# Antibody mutations against a bacterial DUF3024 protein

A phenylalanine following a cluster of acidic residues marks the C-terminal loop of the target, a bacterial DUF3024 domain-containing protein. The binder was an antibody Fv, numbered sequentially along each chain. All structures and binding outcomes here were computed, and none was measured experimentally.

Target: MAFSEFEQKRYEKIVGSYIETRRPEPRIRDKLDISYRISGQSIEVFEVRPNWRDSSIIHEHPIAKATYVRTKNNWKIYWMRADLKWHGYEPDSTVKTLEQFIGVIDTDEFGCFWG

Starting Fv: VH: DVQLQESGPSLVKPSQTLSLTCSVTGDTFRVRTWSWIRKFPGNRLEYMGFVSLFGTTRYNPSLKSRISITRDTSKNQYYLDLNSVTTEDTATYYCANGAFEYWGQGTLVTVSA VL: DIVLTQSPATLSVTPGNSVSLSCRASQSISDELHWYQQKSHESPRLLIKYTSESVSGIPSRFSGSGSGTDFTLSINSVETEDFGMYFCQQNYSYPRTFGGGTKLEIK

Modelled complex:
């Protein structure tokens, strides 16, 4: 079940505020930027980079995903591994709130999200 | 590619603060989390803690309140301060990214009177 | 803290032979076990991540296996450049910890 309009506006405010405060300085955004996308019951965070051979080609590199689980009223956290698949963020792959997801990816203690 | 380089004094007296700098060059936007690791005589490695690009820190409980890791993003540098050192803090100190894929060359710090 | 116990402490091998290095965790760490090589006067070098994931630039003779508490680094047909220290490392539980190391030396 997709997010309601109210839910989507709330989540856009939370994640959008975070992304805006953490975006690189404007002078390097044509080399590296970050953004987010809401799709279905998931919120994805990704890096935006130009192709190294052709700067007119822009790549989105998935970083983190939070999927809302309505039956449990919590969020499952995923990260992108080298096999280009989403993996649960072990050992603690769930959090209660979207703000807690933001905290996990901001901390990034093990370099899973940002390196 | 990314290069990390430790710098600082090689000799520190007991009870003083050990202060080291990690300088990052190359594709600096590829390193977003900075960690410190030390290797004691006898080849024991200890993770000390990290600072994220966004300023979040977390330290190994073994170091308690003696450790501080800070950053200056404008210089692509991050810093280790270890207070109240003893001879037990003699080690080779490394900086590395969060994934431990990129390491500095290491710097030996001896704590001696 | 999660303790990683590496065995043997020292492993002597003739170049061309294959070896296996062991790392045992004090509790299950899923697949979150990473392997590093450190030669004399060098920094650690990441060899294998997440038990068995290859790392760019690392020779294919290095491979990893295991799960839970028991992990193995395998080196097929050891070369003279492979001698040095090998460490395992976990991120599963705070703080991150390293094993005590295995020294690989020429027989």
């Amino acid at each position: 079940m997709a997010f309601s309009e109210f839910e989507q506006k709330r989540y856009e405010k939370i994640v959008g505020s975070y992304i805006e405060t953490r975006r690189p300085e404007p002078r390097i955004r044509d080399k590296l930027d970050i953004s987010y996308r809401i799709s279905g019951q998931s919120i994805e965070v990704f890096e935006v980079r130009p192709n190294w051979r052709d700067s007119s080609i822009i790549h989105e590199h998935p970083i983190a995903k939070a999927t809302y689980v309505r039956t449990k009223n919590n969020w499952k956290i995923y990260w992108m591994r080298a096999d280009l698949k989403w993996h649960g963020y072990e050992p603690d792959s769930t959090v209660k709130t979207l703000e807690q997801f933001i905290g996990v990816i901001d901390t990034d203690e093990f370099g899973c999200f940002w390196g | 590619d990314v290069q990390l380089q430790e710098s600082g004094p090689s000799l520190v007296k007991p009870s003083q603060t050990l202060s080291l700098t990690c300088s990052v060059t190359g594709d600096t936007f590829r390193v977003r989390t900075w960690s410190w690791i030390r290797k004691f005589p006898g080849n024991r490695l200890e993770y000390m803690g990290f600072v994220s690009l966004f300023g979040t820190t977390r330290y190994n409980p073994s170091l308690k309140s003696r450790i501080s890791i800070t950053r200056d993003t404008s210089k692509n540098q991050y810093y280790l301060d270890l207070n109240s050192v003893t001879t037990e803090d003699t080690a080779t100190y490394y900086c590395a990214n969060g994934a431990f894929e990129y390491w500095g060359q290491g710097t030996l710090v001896t704590v001696s009177a | 803290d999660i303790v990683l116990t590496q065995s043997p402490a020292t492993l002597s091998v003739t170049p061309g032979n294959s070896v296996s290095l062991s790392c045992r965790a004090s509790q299950s760490i899923s697949d979150e076990l990473h392997w590093y090589q450190q030669k004399s006067h060098e920094s650690p070098r990441l060899l294998i991540k997440y038990t068995s994931e290859s790392v760019s630039g690392i020779p294919s003779r290095f491979s990893g296996s295991g799960s839970g508490t028991d992990f193995t680094l395998s080196i097929n047909s050891v070369e003279t450049e492979d001698f040095g220290m090998y460490f395992c490392q976990q991120n599963y539980s705070y703080p991150r910890t390293f094993g005590g190391g295995t020294k690989l030396e020429i027989k």

The heavy chain faced the helices carrying target R22 and D106, while the light chain reached a strand carrying target W79 and R81. Both met the C-terminal loop. Each mutant was made from, and compared with, the best design so far.

## Heavy F54L

Heavy F54 in CDR-H2 lay against target R22 and D106. Leucine brought a large predicted gain and was kept. It touched D106, while heavy T56 left target T107. The smaller side chain may have fitted this pose better, though the contacts alone do not explain the gain.

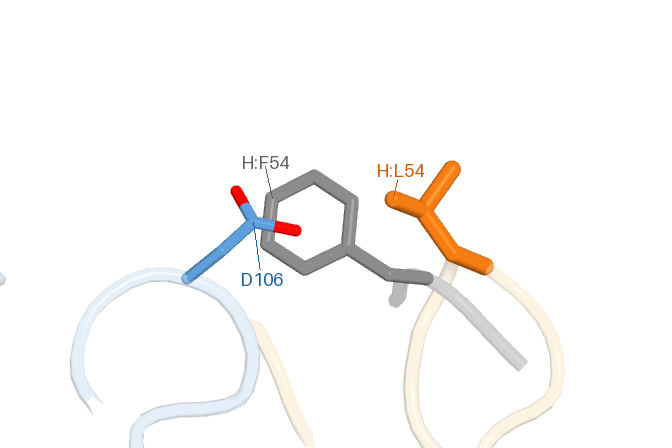
Heavy F54L beside target D106, the old binder laid onto the new pose, with the old side chain gray, the new one orange and target residues blue. Each close-up shows one of several predicted models, with close polar atoms joined by dashes; a bond that most other predictions lack is treated as absent in the text.

## Heavy R32K

Heavy R32 in CDR-H1 touched target W114 and sat near the like charge of target R22. Lysine came out ahead in the prediction and was carried forward. It rested against R22, while heavy V31 reached target G115 and heavy T33 gained a hydrogen bond to the target T107 backbone and contact with D108. Lysine is also positive, so its slimmer tip probably mattered more than charge.

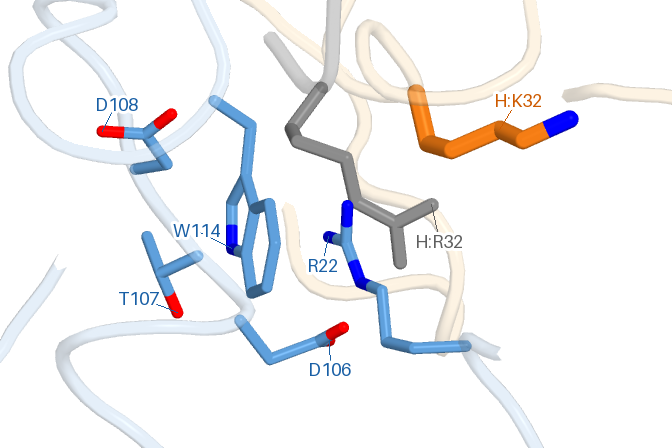
Heavy R32K with target R22, D106, T107, D108 and W114.

## Light R96K

Light R96 in CDR-L3 hydrogen-bonded to the target E109 backbone and lay against target F110. Lysine was predicted to diminish binding sharply. It kept both contacts, but heavy Y47 lost its hydrogen bond to E109 and heavy T33 left target D108. Charge alone seemed insufficient, and arginine's flat, hydrogen-bonding tip may have positioned the loop better.

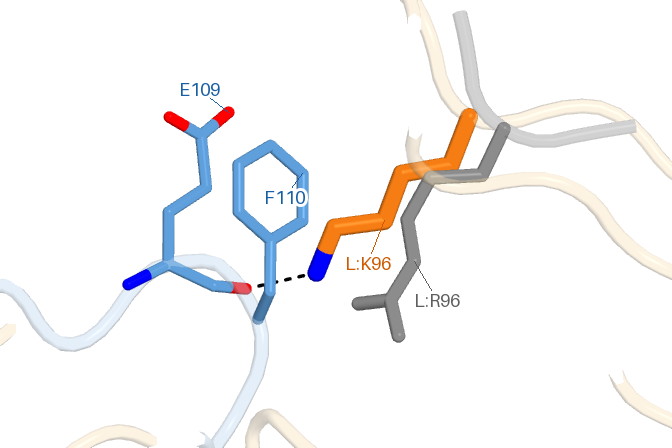
Light R96K with target E109 and F110.

## Heavy K32R + heavy L54F + light R96P

Heavy K32 touched target R22, heavy L54 held target D106, and light R96 engaged target E109 and F110. The mutant fell far behind in the prediction and could not be placed reliably. It undid both earlier gains and removed the arginine, so no single mutation could be blamed.

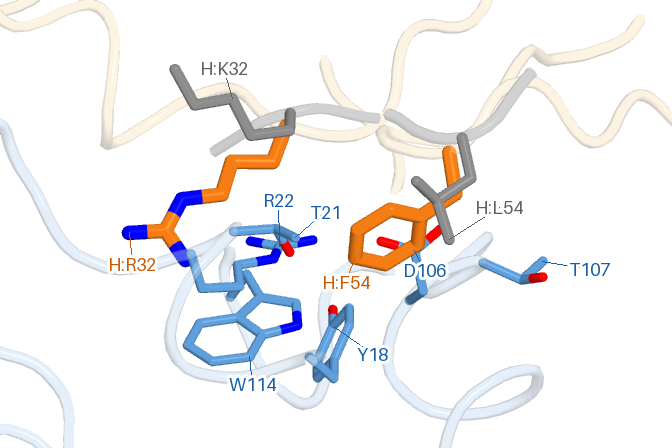
Heavy L54F and K32R near target R22, D106 and W114, with the mutant laid onto the earlier design's pose.

## Light N91P

Light N91 in CDR-L3 rested against target F110. Proline gave a predicted loss. It still touched F110, but the heavy T33 and Y47 contacts with target D108 and E109 disappeared. A small, neutral amide may suit this position better than a rigid ring.

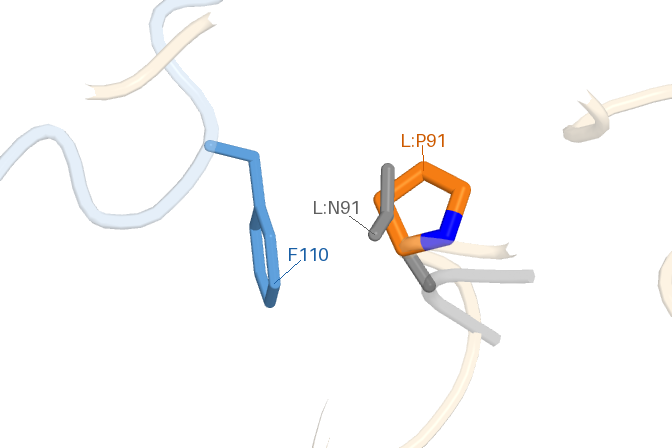
Light N91P beside target F110.

## Heavy T33L + heavy L53P + light Y94F

Heavy T33 bonded to the target T107 backbone and touched D108, heavy L53 leaned on target R22, and light Y94 grazed target E109. A large predicted loss followed, with no dependable binding pose. Removing the threonine hydroxyl or constraining CDR-H2 with proline could have contributed, but neither was tested alone.

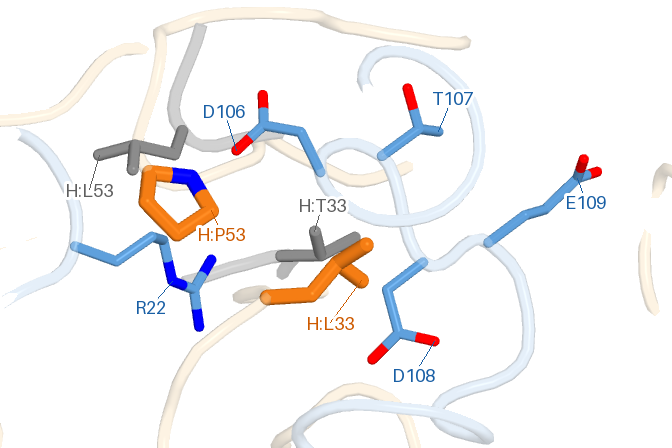
Heavy T33L and L53P near target R22, D106, T107, D108 and E109.

## Light R96L

Here leucine replaced light R96, the partner of target E109 and F110. The mutant came out far behind in the prediction, and its placement was uncertain. Leucine's side chain cannot hydrogen-bond, and together with the lysine result this suggested a need for arginine's particular shape and chemistry.

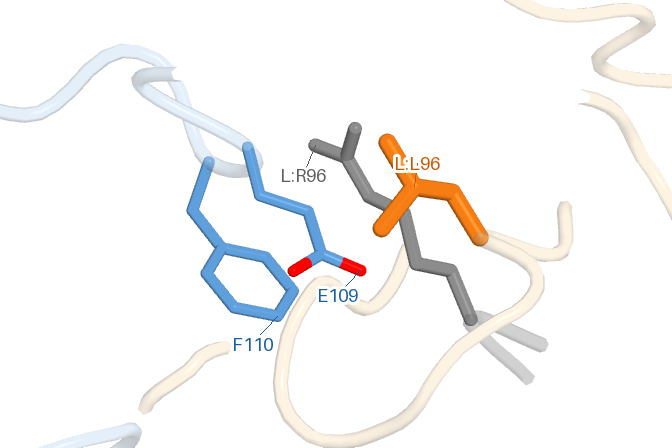
Light R96L with target E109 and F110.

## Light Y94R

Light Y94 in CDR-L3 only brushed target E109. With arginine, predicted binding was about unchanged, and the mutant was not kept. New salt bridges reached target D92 and E109, but heavy T33 and Y47 lost their contacts with target D108 and E109, perhaps offsetting the benefit.

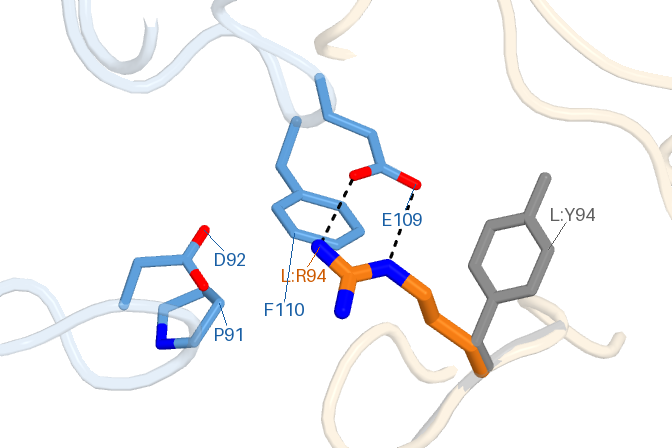
Light Y94R with target P91, D92, E109 and F110.

## Light N91E

Glutamate replaced light N91, which lay against target F110. This was predicted to diminish binding. The F110 contact survived, while heavy T33 left target D108. As with proline, the neutral amide was gone, and extra negative charge was probably unwelcome near an acidic loop.

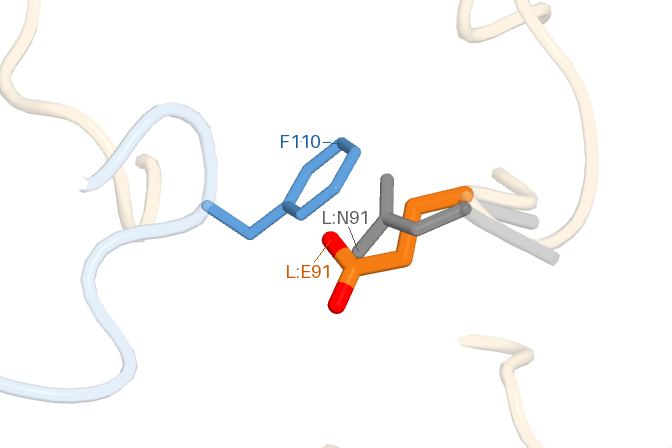
Light N91E beside target F110.

## Heavy T28Y + heavy G98A + light E32M

Heavy T28 in CDR-H1 had no stable target contact, heavy G98 in CDR-H3 skimmed target D108 through G111 and G115, and light E32 in CDR-L1 grazed target E90. Together the mutations gave a predicted gain, and all were kept.

Heavy Y28 brushed target L32, heavy A98 retained glycine's faint contacts, and light M32 grazed target W79 and R81. Heavy S52 gained contact with target D106, and light N91 bonded to the target F110 backbone, although heavy F29, V31 and T33 lost contacts. Removing an acid near E90 may have helped, but the individual contributions were not separated.

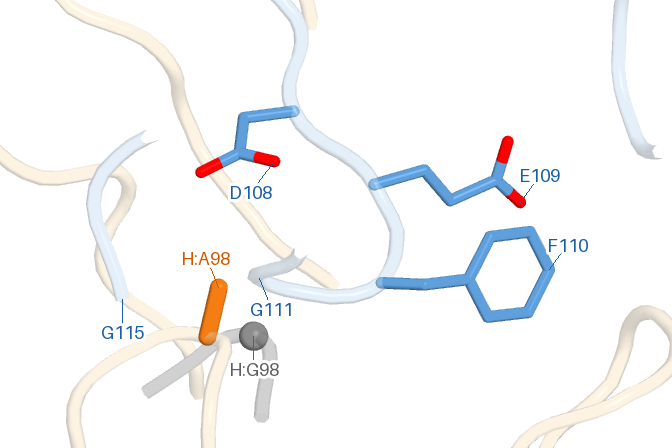
Heavy G98A with target D108, E109, F110, G111 and G115.

## Heavy R30Q + heavy V31W + heavy L54R

Heavy R30 bonded to the target T21 backbone, heavy V31 met target R22 and W114, and heavy L54 lay against target Y18 and D106. The mutant finished level in the prediction and was set aside. Heavy Q30 made a backbone hydrogen bond to R22, heavy W31 engaged target W114 and G115, and heavy R54 only grazed D106. Heavy T33 and S52 lost their bonds to D106, so gains and losses may have cancelled.

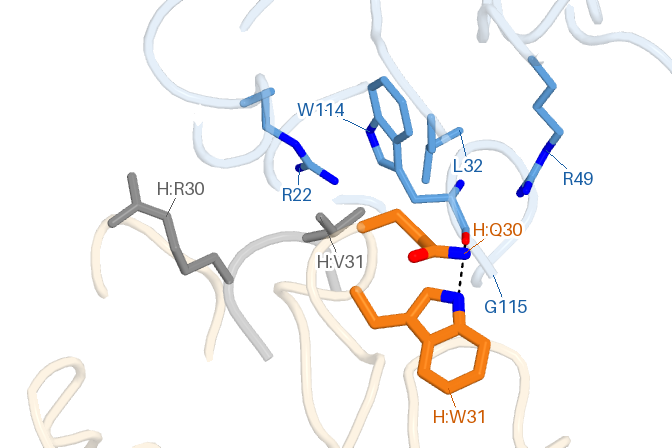
Heavy R30Q and V31W near target R22, L32, W114 and G115, with the old binder laid onto the new pose.

## Heavy F50V

Heavy F50 in CDR-H2 covered target T107 and E109. Valine made little predicted difference and was not adopted. Its contacts were faint, and heavy T33 and S52 lost contacts with T107. New ones elsewhere, including a heavy R30 bond to the target R23 backbone, possibly compensated.

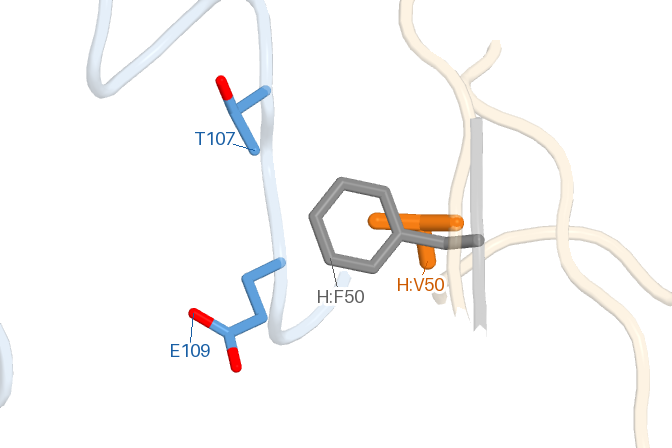
Heavy F50V with target T107 and E109.

## Heavy L53Y

Heavy L53 in CDR-H2 leaned on target R22. Tyrosine left predicted binding much the same, so leucine stayed. The ring found no lasting partner and heavy S52 left target D106, but heavy V31 and N97 engaged target G115, which may have restored the balance.

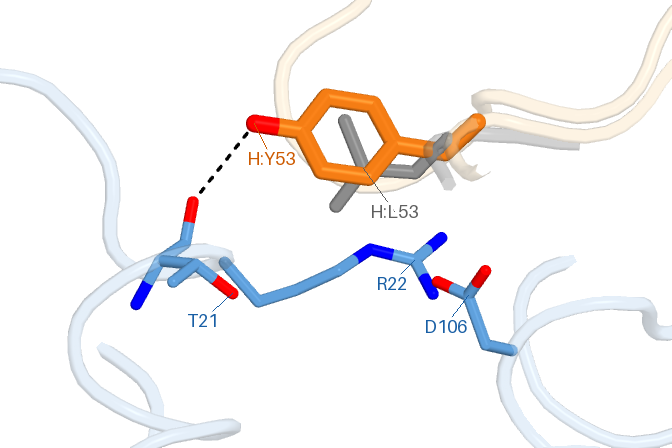
Heavy L53Y with target T21, R22 and D106.

## Heavy Y28V + heavy L54F + light Y94S

Heavy Y28 brushed target L32, heavy L54 met target Y18 and D106, and light Y94 grazed target E109 and F110. The prediction showed no clear change, and the mutant was dropped. Heavy V28 had no stable partner, heavy F54 reproduced leucine's contacts, and light S94 hydrogen-bonded to E109. Leucine's earlier advantage therefore seemed to depend on its surroundings.

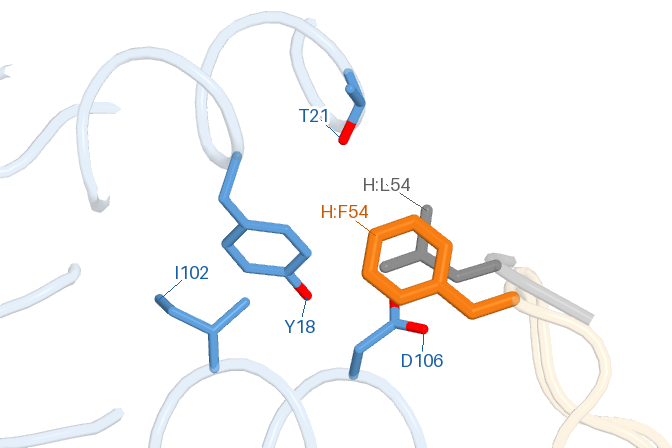
Heavy L54F with target Y18, T21, I102 and D106.

## Heavy Y28N

Heavy Y28 sat in loose contact with target L32. Asparagine was neither ahead nor behind in the prediction and was not retained. It made no consistent contact, while heavy F29 settled against target P24 and L32. The tyrosine appeared dispensable.

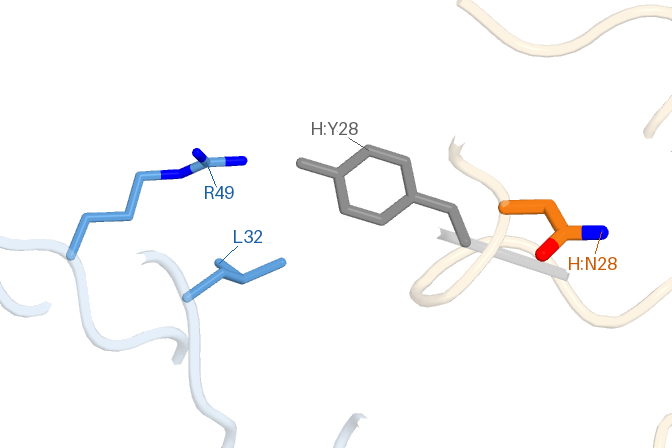
Heavy Y28N with target L32 and R49.

## Light Y94S

Light Y94, which skimmed target E109 and F110, became serine on its own. Predicted binding held steady, so tyrosine stayed. Serine hydrogen-bonded to E109, but as with arginine, a new polar contact here apparently added little.

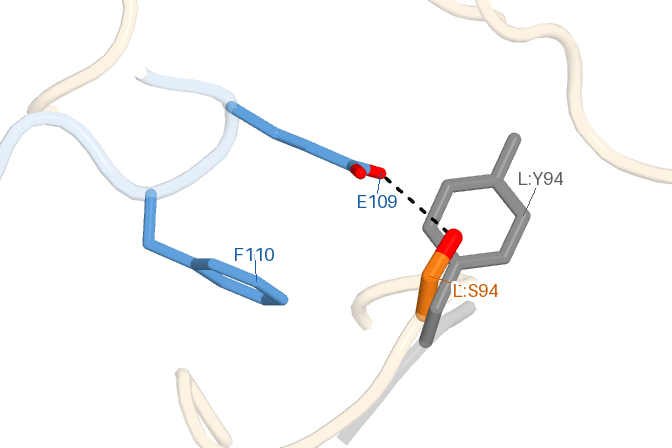
Light Y94S with target E109 and F110.

## Heavy R30K + heavy S52R + light D31N

Heavy R30 bonded to the target T21 backbone, heavy S52 bonded to target D106 and touched T107, and light D31 formed a salt bridge with target R81. The predicted loss was large, and no trustworthy pose emerged. Crowding by heavy R52 and removal of the light-chain salt bridge were plausible causes, though neither was isolated.

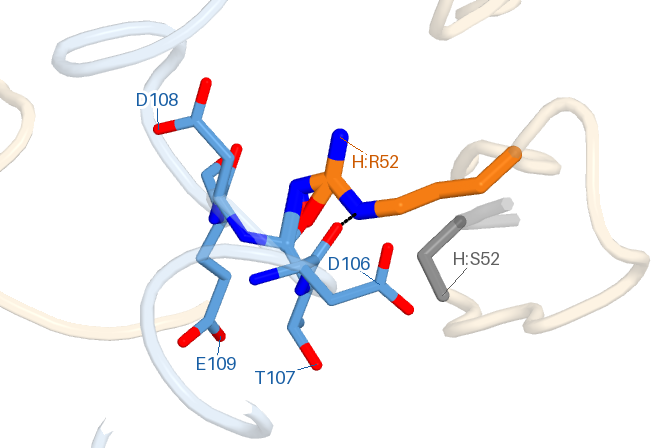
Heavy S52R with target D106, T107, D108 and E109.

## The resulting design

The best design overall carried heavy T28Y + R32K + F54L + G98A and light E32M. It came out far ahead of the start in the prediction, with a confidently modelled interface.

Final Fv: VH: DVQLQESGPSLVKPSQTLSLTCSVTGDYFRVKTWSWIRKFPGNRLEYMGFVSLLGTTRYNPSLKSRISITRDTSKNQYYLDLNSVTTEDTATYYCANAAFEYWGQGTLVTVSA VL: DIVLTQSPATLSVTPGNSVSLSCRASQSISDMLHWYQQKSHESPRLLIKYTSESVSGIPSRFSGSGSGTDFTLSINSVETEDFGMYFCQQNYSYPRTFGGGTKLEIK

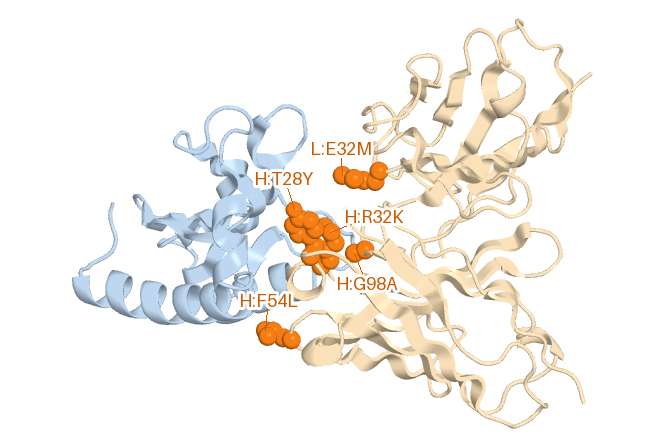
The whole final complex, with the target pale blue, the binder pale orange and side chains that differ from the start shown as orange spheres.

## What this target wants from a binder

At target E109 and F110, the predictions favored arginine at light 96 and the neutral amide of light N91, both hydrogen-bonded to the target backbone in the final model. They argued against lysine or leucine at light 96, and proline or glutamate at light 91.

Near target R22 and W114, they favored lysine over arginine at heavy 32. Leucine at heavy 54 suited target Y18 and D106, although its advantage depended on context.

The modelled interface also used the small hydroxyl side chains of heavy T33 and S52 at target D106 and T107, salt bridges from light D31 and E53 to target R81 and from heavy R58 to target E109, and the ring of light Y50 against target W79. These were never changed alone, but combinations that enlarged heavy 33 or 52 brought large predicted losses and warrant caution. Heavy 28, 50 and 53 and light 94 each tolerated substitution, and extra polar contacts from light 94 offered no predicted benefit.